# Shaping an antibody interface on a Vibrio oxidoreductase

The starting design is an antibody Fv that sits against an SDR family NAD(P)-dependent oxidoreductase from Vibrio. The target sequence may represent only part of the enzyme.

Target: MIVITGASSGLGAELAKLYDAEGKATYLTGRSESKLSTVTNCLSNNVGYRACDLASHQEVEQLFEQLDSIPSTVVHSAVCGFLS

Starting design: VH: QVQLVQSGAEVKKPGASVKVSCKASGYTFTDDRISWVRQAPGQGIEWMGWISPEAGKTNYAQKVQGRVTMTTDRSTSTAYMDLRSLRSDDTAVYYCARNNRESSDGFYYPWIIDVWGQGTTVTVSS VL: DVVMTQSPLSLPVTLGQPASISCRSSQSLGKFFGNRSLNWFQQRPGQSPRRLIYKASDRDSGVPDRFSGSGSGTDFTLKISRVEAEDVGFYYCMQRVVGSPTFGGGTKVEIK

In silico complex, binder last:
Amino acid sequence: MIVITGASSGLGAELAKLYDAEGKATYLTGRSESKLSTVTNCLSNNVGYRACDLASHQEVEQLFEQLDSIPSTVVHSAVCGFLS
Amino acid sequence: QVQLVQSGAEVKKPGASVKVSCKASGYTFTDDRISWVRQAPGQGIEWMGWISPEAGKTNYAQKVQGRVTMTTDRSTSTAYMDLRSLRSDDTAVYYCARNNRESSDGFYYPWIIDVWGQGTTVTVSS
Amino acid sequence: DVVMTQSPLSLPVTLGQPASISCRSSQSLGKFFGNRSLNWFQQRPGQSPRRLIYKASDRDSGVPDRFSGSGSGTDFTLKISRVEAEDVGFYYCMQRVVGSPTFGGGTKVEIK
Repeated sequence: MIVITGASSGLGAELAKLYDAEGKATYLTGRSESKLSTVTNCLSNNVGYRACDLASHQEVEQLFEQLDSIPSTVVHSAVCGFLS
Repeated sequence: QVQLVQSGAEVKKPGASVKVSCKASGYTFTDDRISWVRQAPGQGIEWMGWISPEAGKTNYAQKVQGRVTMTTDRSTSTAYMDLRSLRSDDTAVYYCARNNRESSDGFYYPWIIDVWGQGTTVTVSS
Repeated sequence: DVVMTQSPLSLPVTLGQPASISCRSSQSLGKFFGNRSLNWFQQRPGQSPRRLIYKASDRDSGVPDRFSGSGSGTDFTLKISRVEAEDVGFYYCMQRVVGSPTFGGGTKVEIK
């Protein structure tokens, strides 16, 4: 299973579609629940999504604790730390 | 209230095709998937696949892959299941069902089936 | 695919007595994820299935409180605290955690 952060729109949403087209199970997170719902409703292999404040260490920890039995592949598409 | 109303019973010969319709009402048709399942006489329930009306995306069970086509008509809120190359073991009651996502905690949104059509009996005999 | 095994296949019960139906998965469904994907359906004679229980334990709207669901991992249970004549029919569990959705083989509840 692949966890994609920043998946509400932009690069994250496109990565979700690409992984889904490869048959990969995806779990999506980002700030907008409605945008996440829209993205995941067109995916064949999505297992869930959750709105999450990625700046909150507690929310991020709680998210990964709840992802029971899931491979730890995480794709960070939010570019605040990598490309900025 | 949510309703799924299916087309009537069909009798077919081996090698023919059948197309079952499923008209939805009481919800926004494009918000949810439609799953198709079947139940052979005296047997359990077998999932055949789903279609998403919004994007037209489909996912078919391997057992029927290559013989089934699922479509929708958004203007009439109707889903269709077309099963080709019928065999006697395709004799079953075919159901459409609304396939949505629900979560009590906003964490996991598993795909679930909550409302079923009345069923369409398809009999395949020589 | 995940195989869902129900037991018993046939459950004759006396009116007013409890009934218990078991559903076991061939793979662990996971603590949180599996519970959320496990449903129970009731199919009365001559009718289409209706959802009774979702998320392993939550009753659907209009389902009497004599129905309860429990379990996690590989073992799930549907209980009827006091069987009524209208409870006759088939009961199925269903999961979708991994791969395609799969149903249990069904349990026939009948009054003896």

Residues are numbered sequentially along each chain, without an antibody numbering scheme. The structures and the effects described here all come from computational prediction, and none has been measured.

The heavy chain supplies most of the initial contacts. In its CDR-H3 loop, Phe107 lies against target Arg50, Leu63, Gln66 and Leu67, while heavy-chain Tyr108 and Tyr109 meet target Tyr27 and Tyr49. Heavy-chain Arg33, Trp50, Lys57, Arg101 and Trp111 gather around the target stretch from Thr40 to Asn46, where a helix ends in a loop. Light-chain Phe32 and Phe33 rest on target Gln66 and Val47.

Each trial edits the best design so far, called the baseline, and is compared with it.

## CDR-H3 and its neighbours

If the heavy-chain F107W + light-chain K31P variant were built, would it bind better than the baseline? Probably not; the two are predicted to be about even. The larger tryptophan keeps the phenylalanine's packing partners, adds packing on target Tyr27, and trades a hydrogen bond with that residue for one with target Gln66. Light-chain position 31 only grazes the target as either lysine or proline. The extra bulk seems tolerated, but neither edit is kept.

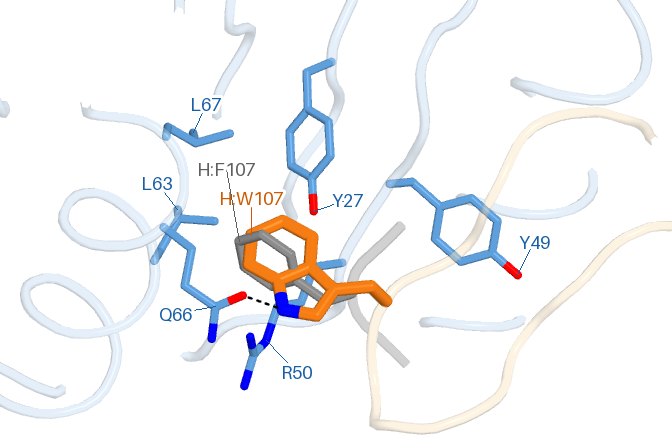
Heavy-chain F107W is shown with the old side chain gray, the new one orange, and target residues including Tyr27, Arg50 and Gln66 blue. Here and below, any dashes link polar atoms that lie close in one sampled model; some don't hold up in repeat predictions, and the text doesn't count them.

Does heavy-chain R101N + G106S make the complex less stable? Yes, the predicted association weakens, so the baseline stands. Heavy-chain Arg101 hydrogen-bonds to target Thr40 and Asn46, while heavy-chain Gly106 skims target Tyr49 and Arg50. The variant cannot be placed reliably, leaving its contacts unknown. Asparagine may be too short to replace arginine, though losing a flexible glycine could also matter.

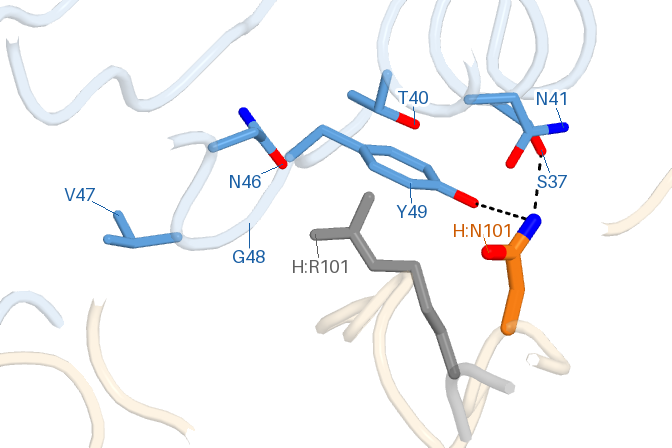
Heavy-chain R101N is shown near target Thr40, Asn41 and Asn46.

Is binding preserved, improved or reduced after heavy-chain R101Q + W111Y? It is predicted to be reduced, and both edits are dropped. They replace the same hydrogen-bonding arginine and shrink the ring that rests on target Asn41. Again, no dependable arrangement emerges. Two losses suggest that smaller amide side chains suit heavy-chain position 101 poorly, but neither trial isolates that change.

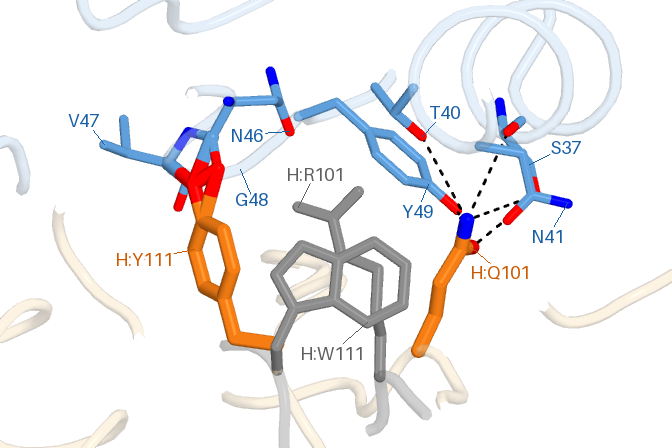
Heavy-chain R101Q + W111Y is shown with target Thr40, Asn41, Asn46 and Tyr49.

Is heavy-chain W50N + Y108L + light-chain K31Y likely to harm binding? Yes, harm is expected, and the starting design stays. Heavy-chain Trp50 and Tyr108 present broad rings to target Ser44 and Tyr27, whereas light-chain Lys31 hardly reaches target Asp68. Removing two rings plausibly costs packing surface, although the variant's placement is too uncertain to confirm this.

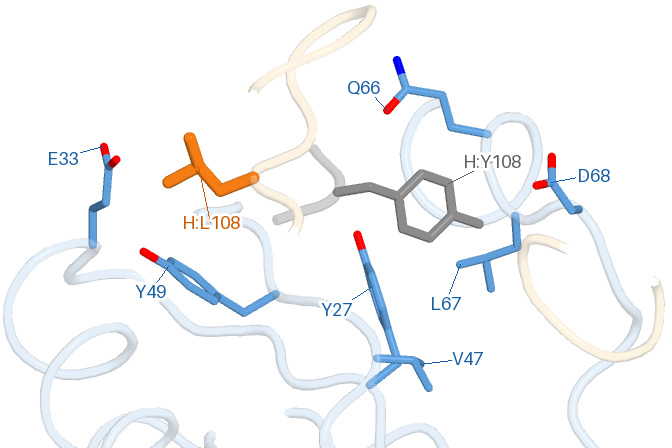
Heavy-chain Y108L is shown among target Tyr27, Glu33, Val47 and Tyr49.

Is the binder improved by heavy-chain D105A + G106A + F107W? Apparently not; predicted binding hardly changes, and the edits are set aside. Both alanines remain marginal to the interface. Heavy-chain Trp107 gains a backbone hydrogen bond with target Tyr49 but gives up packing on target Leu63, Gln66 and Leu67. Other backbone bonds appear as light-chain Phe33 leaves target Val47, so gains and losses may cancel.

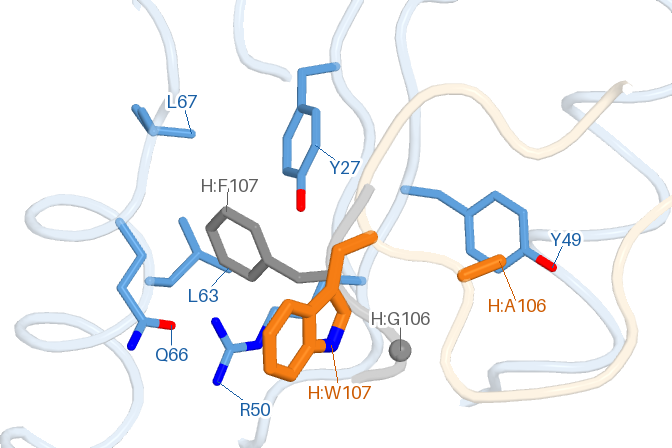
Heavy-chain F107W + G106A is shown beside target Tyr27, Tyr49 and Arg50.

Would a variant carrying heavy-chain F107N + Y108F + light-chain F32Y outbind the baseline? Most likely, according to the prediction, and it becomes the new baseline. Heavy-chain Asn107 hydrogen-bonds to target Tyr27 and Gln66, which suggests that a small amide suits these polar groups. Heavy-chain position 108 moves from target Tyr27 to Glu33 and Tyr49, pairing its backbone with that of Tyr49 in a strand.

Light-chain Tyr32 leaves target Gln66 for Met1 and makes a backbone hydrogen bond to target Asp68, while light-chain Phe33 gains target Tyr27 and Leu67. The benefit may lie in this joint rearrangement, and no single edit can claim it.

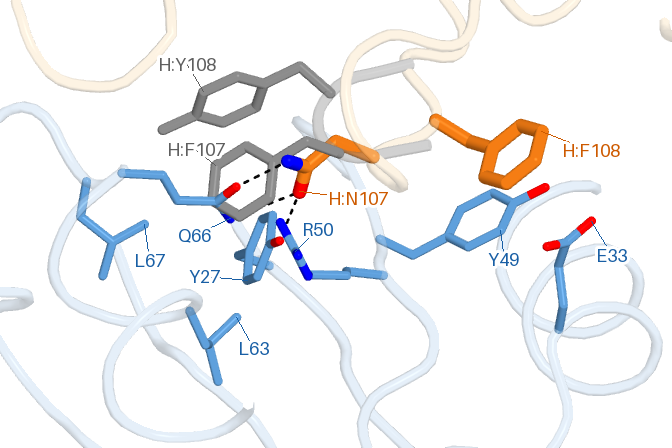
Heavy-chain F107N + Y108F is shown with target Tyr27, Glu33, Tyr49 and Gln66.

## The target's helix end and the CDR-L1 aromatics

Does heavy-chain E54V + R101Y destabilize the association? No, the modelled complex becomes more stable, and both edits join the baseline. Before this trial, heavy-chain Arg101 bonds to target Ser37 and Asn41 and leans on Tyr49. Tyrosine keeps that last contact while both packing against and hydrogen-bonding to target Thr40. Heavy-chain Val54 settles on target Asn41, which the glutamate only brushed. Tyrosine may offer reach and surface that the earlier amides lacked, though valine could share the credit.

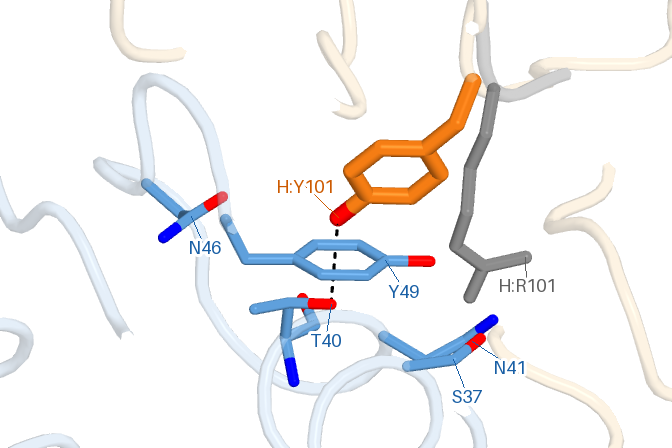
Heavy-chain R101Y is shown against target Ser37, Thr40, Asn41 and Tyr49.

Does binding hold, rise or fall with heavy-chain V54I + light-chain Y32H? It is predicted to fall sharply, so neither edit is kept. In the baseline, heavy-chain Val54 meets target Asn41, and light-chain Tyr32 covers target Met1, Ala25 and Val47. The variant has no trustworthy placement. The smaller, more polar histidine may suit that nonpolar patch poorly, or isoleucine may crowd the helix.

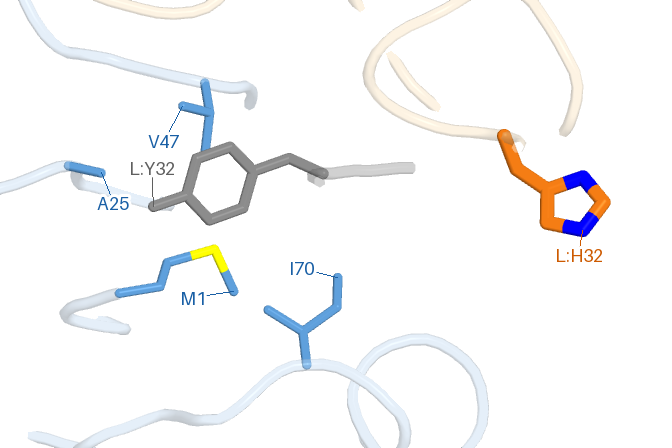
Light-chain Y32H, laid onto the earlier design's pose, is shown near target Met1, Ala25, Val47 and Ile70.

Should heavy-chain W111E + light-chain F33L be expected to hurt binding? Yes, the predicted damage is large, and the baseline is unchanged. Light-chain Phe33 spans target Met1, Tyr27, Leu67 and Ile70, whereas leucine packs only against target Val47. Hydrophobicity alone therefore seems insufficient here. Heavy-chain Trp111 by now scarcely contacts the target, and glutamate finds no lasting partner on it, but replacing a large ring with a charge could disturb the antibody's own loop.

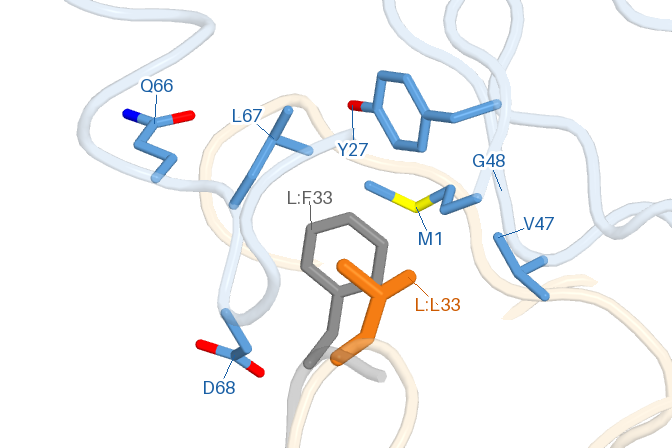
Light-chain F33L is shown with target Met1, Tyr27, Val47 and Leu67.

Does heavy-chain R33W + light-chain G99P make a better binder? It appears not; computed binding worsens, and the pair is discarded. Tryptophan engages target Asn41 but loses the arginine's hydrogen bond to the backbone of target Leu43. Heavy-chain Asp31, Trp50 and Ser52 also lose contacts. Proline, which restricts the backbone and has no amide hydrogen, loses the glycine's backbone bond with target Ser44. Either edit could explain the decline.

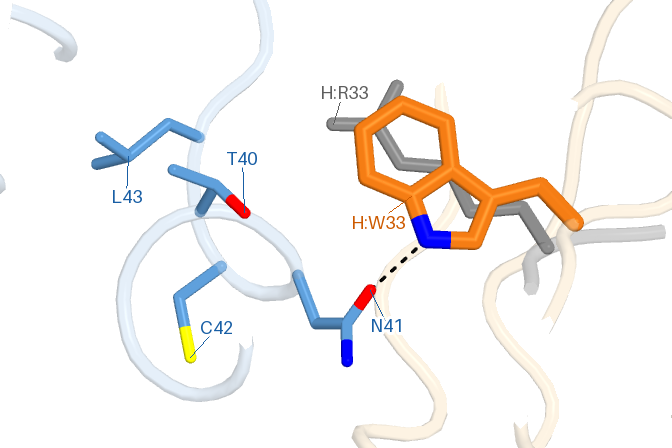
Heavy-chain R33W is shown beside target Thr40, Asn41, Cys42 and Leu43.

## CDR-L3 and the surrounding loops

If built, would heavy-chain D32H + light-chain V97I beat the baseline? Most likely, yes; predicted binding improves, and both edits are carried forward. Heavy-chain position 32 only grazes target Asn41 before and after, as light-chain position 97 does target Val47. Elsewhere, heavy-chain Asn107 gains packing on target Tyr27, and heavy-chain Tyr101 loses its bond to the backbone of target Thr40. These contacts do not clearly explain the gain.

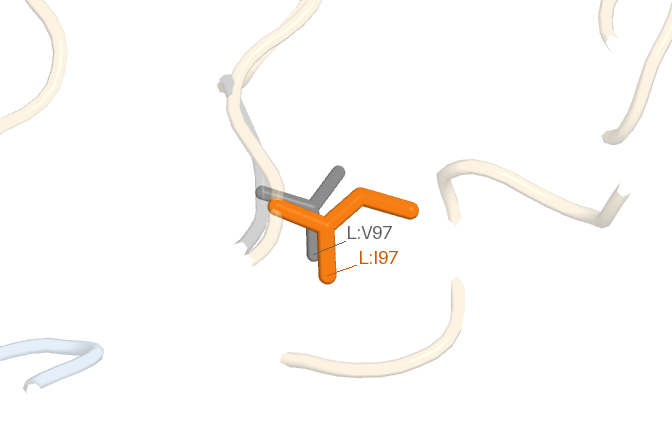
Light-chain V97I is shown with no target residue close enough to draw.

Is the association less stable with heavy-chain K57V + light-chain G99T? Yes, modelled stability drops, and the edits are left behind. Valine preserves the lysine's packing on target Cys42, but heavy-chain Trp50 loses its own contact there. Threonine hydrogen-bonds to the backbone of target Ser44, replacing the glycine's backbone-to-backbone link. Keeping a partner may not be enough when the geometry changes.

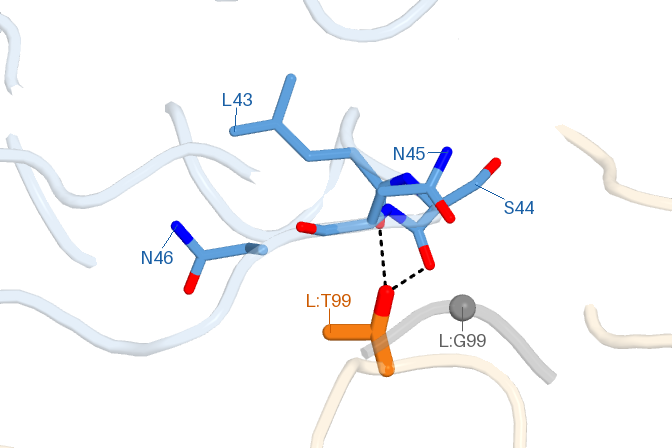
Light-chain G99T is shown near target Leu43, Ser44, Asn45 and Asn46, with the old binder laid onto the new pose.

Is binding maintained, strengthened or weakened by heavy-chain D105K + light-chain V98H? The prediction has it greatly weakened, so the baseline stays. Heavy-chain position 105 retains its backbone bond to target Arg50, but now brings a positive charge near that arginine, which may be unfavorable. Histidine keeps the valine's packing on target Asn45 and adds a hydrogen bond, yet light-chain Tyr32 and Phe33 both lose target Ile70. An added bond can evidently be outweighed.

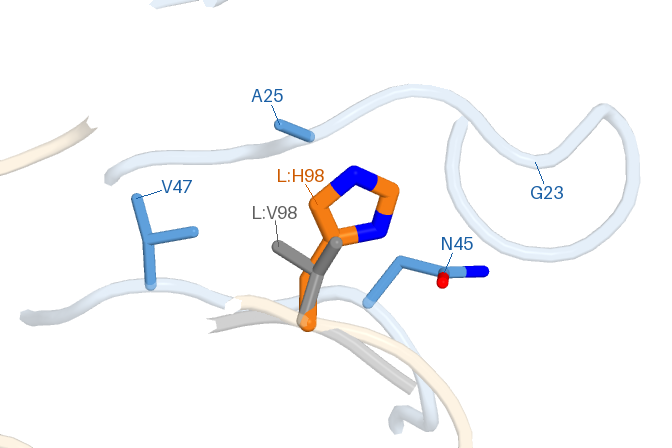
Light-chain V98H is shown with target Gly23, Ala25, Asn45 and Val47.

Is heavy-chain F108Y + light-chain Y32F, which restores two starting residues, likely to be harmful? Yes, a large loss is predicted, and neither reversal is kept. Heavy-chain position 108 makes the same contacts with either ring. Light-chain Phe32, however, abandons the tyrosine's patch of target Met1, Ala25, Val47 and Ile70 and merely skims Asp68. This points toward the light-chain hydroxyl helping to position its ring, although the paired edit prevents a firm assignment.

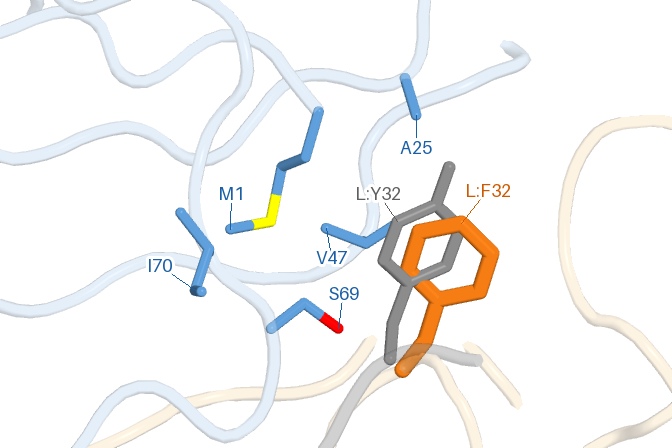
Light-chain Y32F is shown near target Met1, Ala25, Val47 and Ile70.

Does the binder benefit from heavy-chain S52A + light-chain G99T? It seems not; computed binding is far worse, and the edits are rejected. Alanine lacks the serine's hydroxyl and loses both its hydrogen bond and its packing with target Asn41. Neighbouring heavy-chain Trp50 and Val54 lose helix contacts too, and threonine this time makes no bond to target Ser44. The drop exceeds that of the other G99T trial, hinting that heavy-chain Ser52 matters, though it is never changed alone.

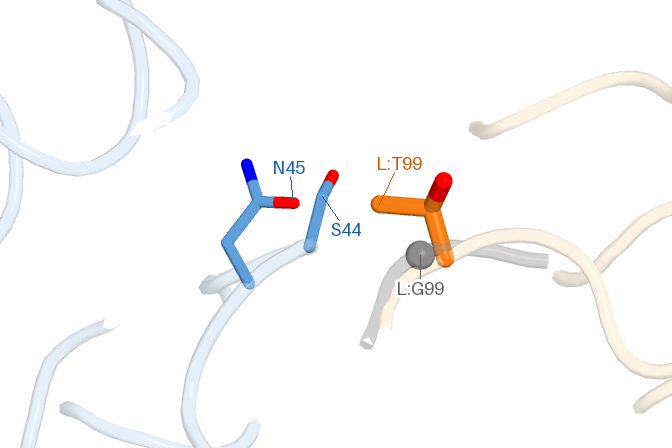
Light-chain G99T is shown beside target Ser44 and Asn45.

## The whole interface

The best design combines heavy-chain D32H + E54V + R101Y + F107N + Y108F with light-chain F32Y + V97I. It is predicted to bind far better than the start, and its interface is modelled with confidence.

Final design: VH: QVQLVQSGAEVKKPGASVKVSCKASGYTFTDHRISWVRQAPGQGIEWMGWISPVAGKTNYAQKVQGRVTMTTDRSTSTAYMDLRSLRSDDTAVYYCARNNYESSDGNFYPWIIDVWGQGTTVTVSS VL: DVVMTQSPLSLPVTLGQPASISCRSSQSLGKYFGNRSLNWFQQRPGQSPRRLIYKASDRDSGVPDRFSGSGSGTDFTLKISRVEAEDVGFYYCMQRIVGSPTFGGGTKVEIK

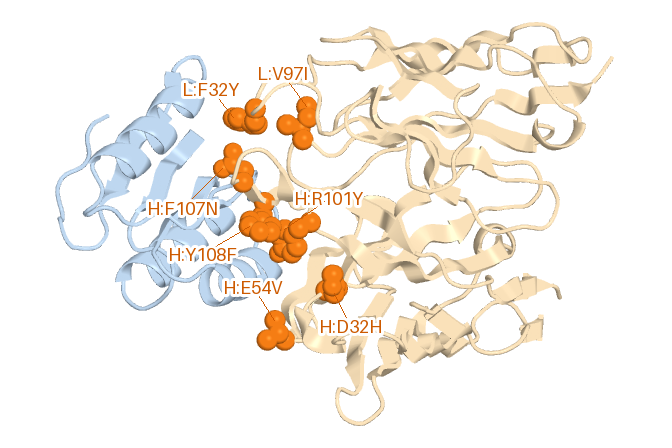
The final complex shows the target in pale blue and the binder in pale orange, with side chains that differ from the start as orange spheres.

The predictions favor aromatic cover for the target's nonpolar patch around Met1 and Ile70, supplied by light-chain Tyr32 and Phe33. In the heavy chain, they favor a small amide at 107 to bond with target Tyr27 and Gln66, an aromatic residue at 108 paired along target Tyr49, and tyrosine at 101 bridging target Thr40 and Tyr49.

Around target Asn41 through Ser44, the preferred arrangement mixes compact heavy-chain Ser52 and Val54 with the broad ring of heavy-chain Trp50 and the hydrogen-bonding reach of heavy-chain Arg33. Light-chain Gly99 completes it with a backbone bond.

Because every trial combines edits, the cautions are inferences. The predictions argue against short amides at heavy-chain 101, a positive charge at heavy-chain 105, and removing the hydroxyl at heavy-chain 52. They also discourage replacing heavy-chain Trp111 or light-chain Tyr32, Phe33 and Gly99, even when the substitute looks chemically similar.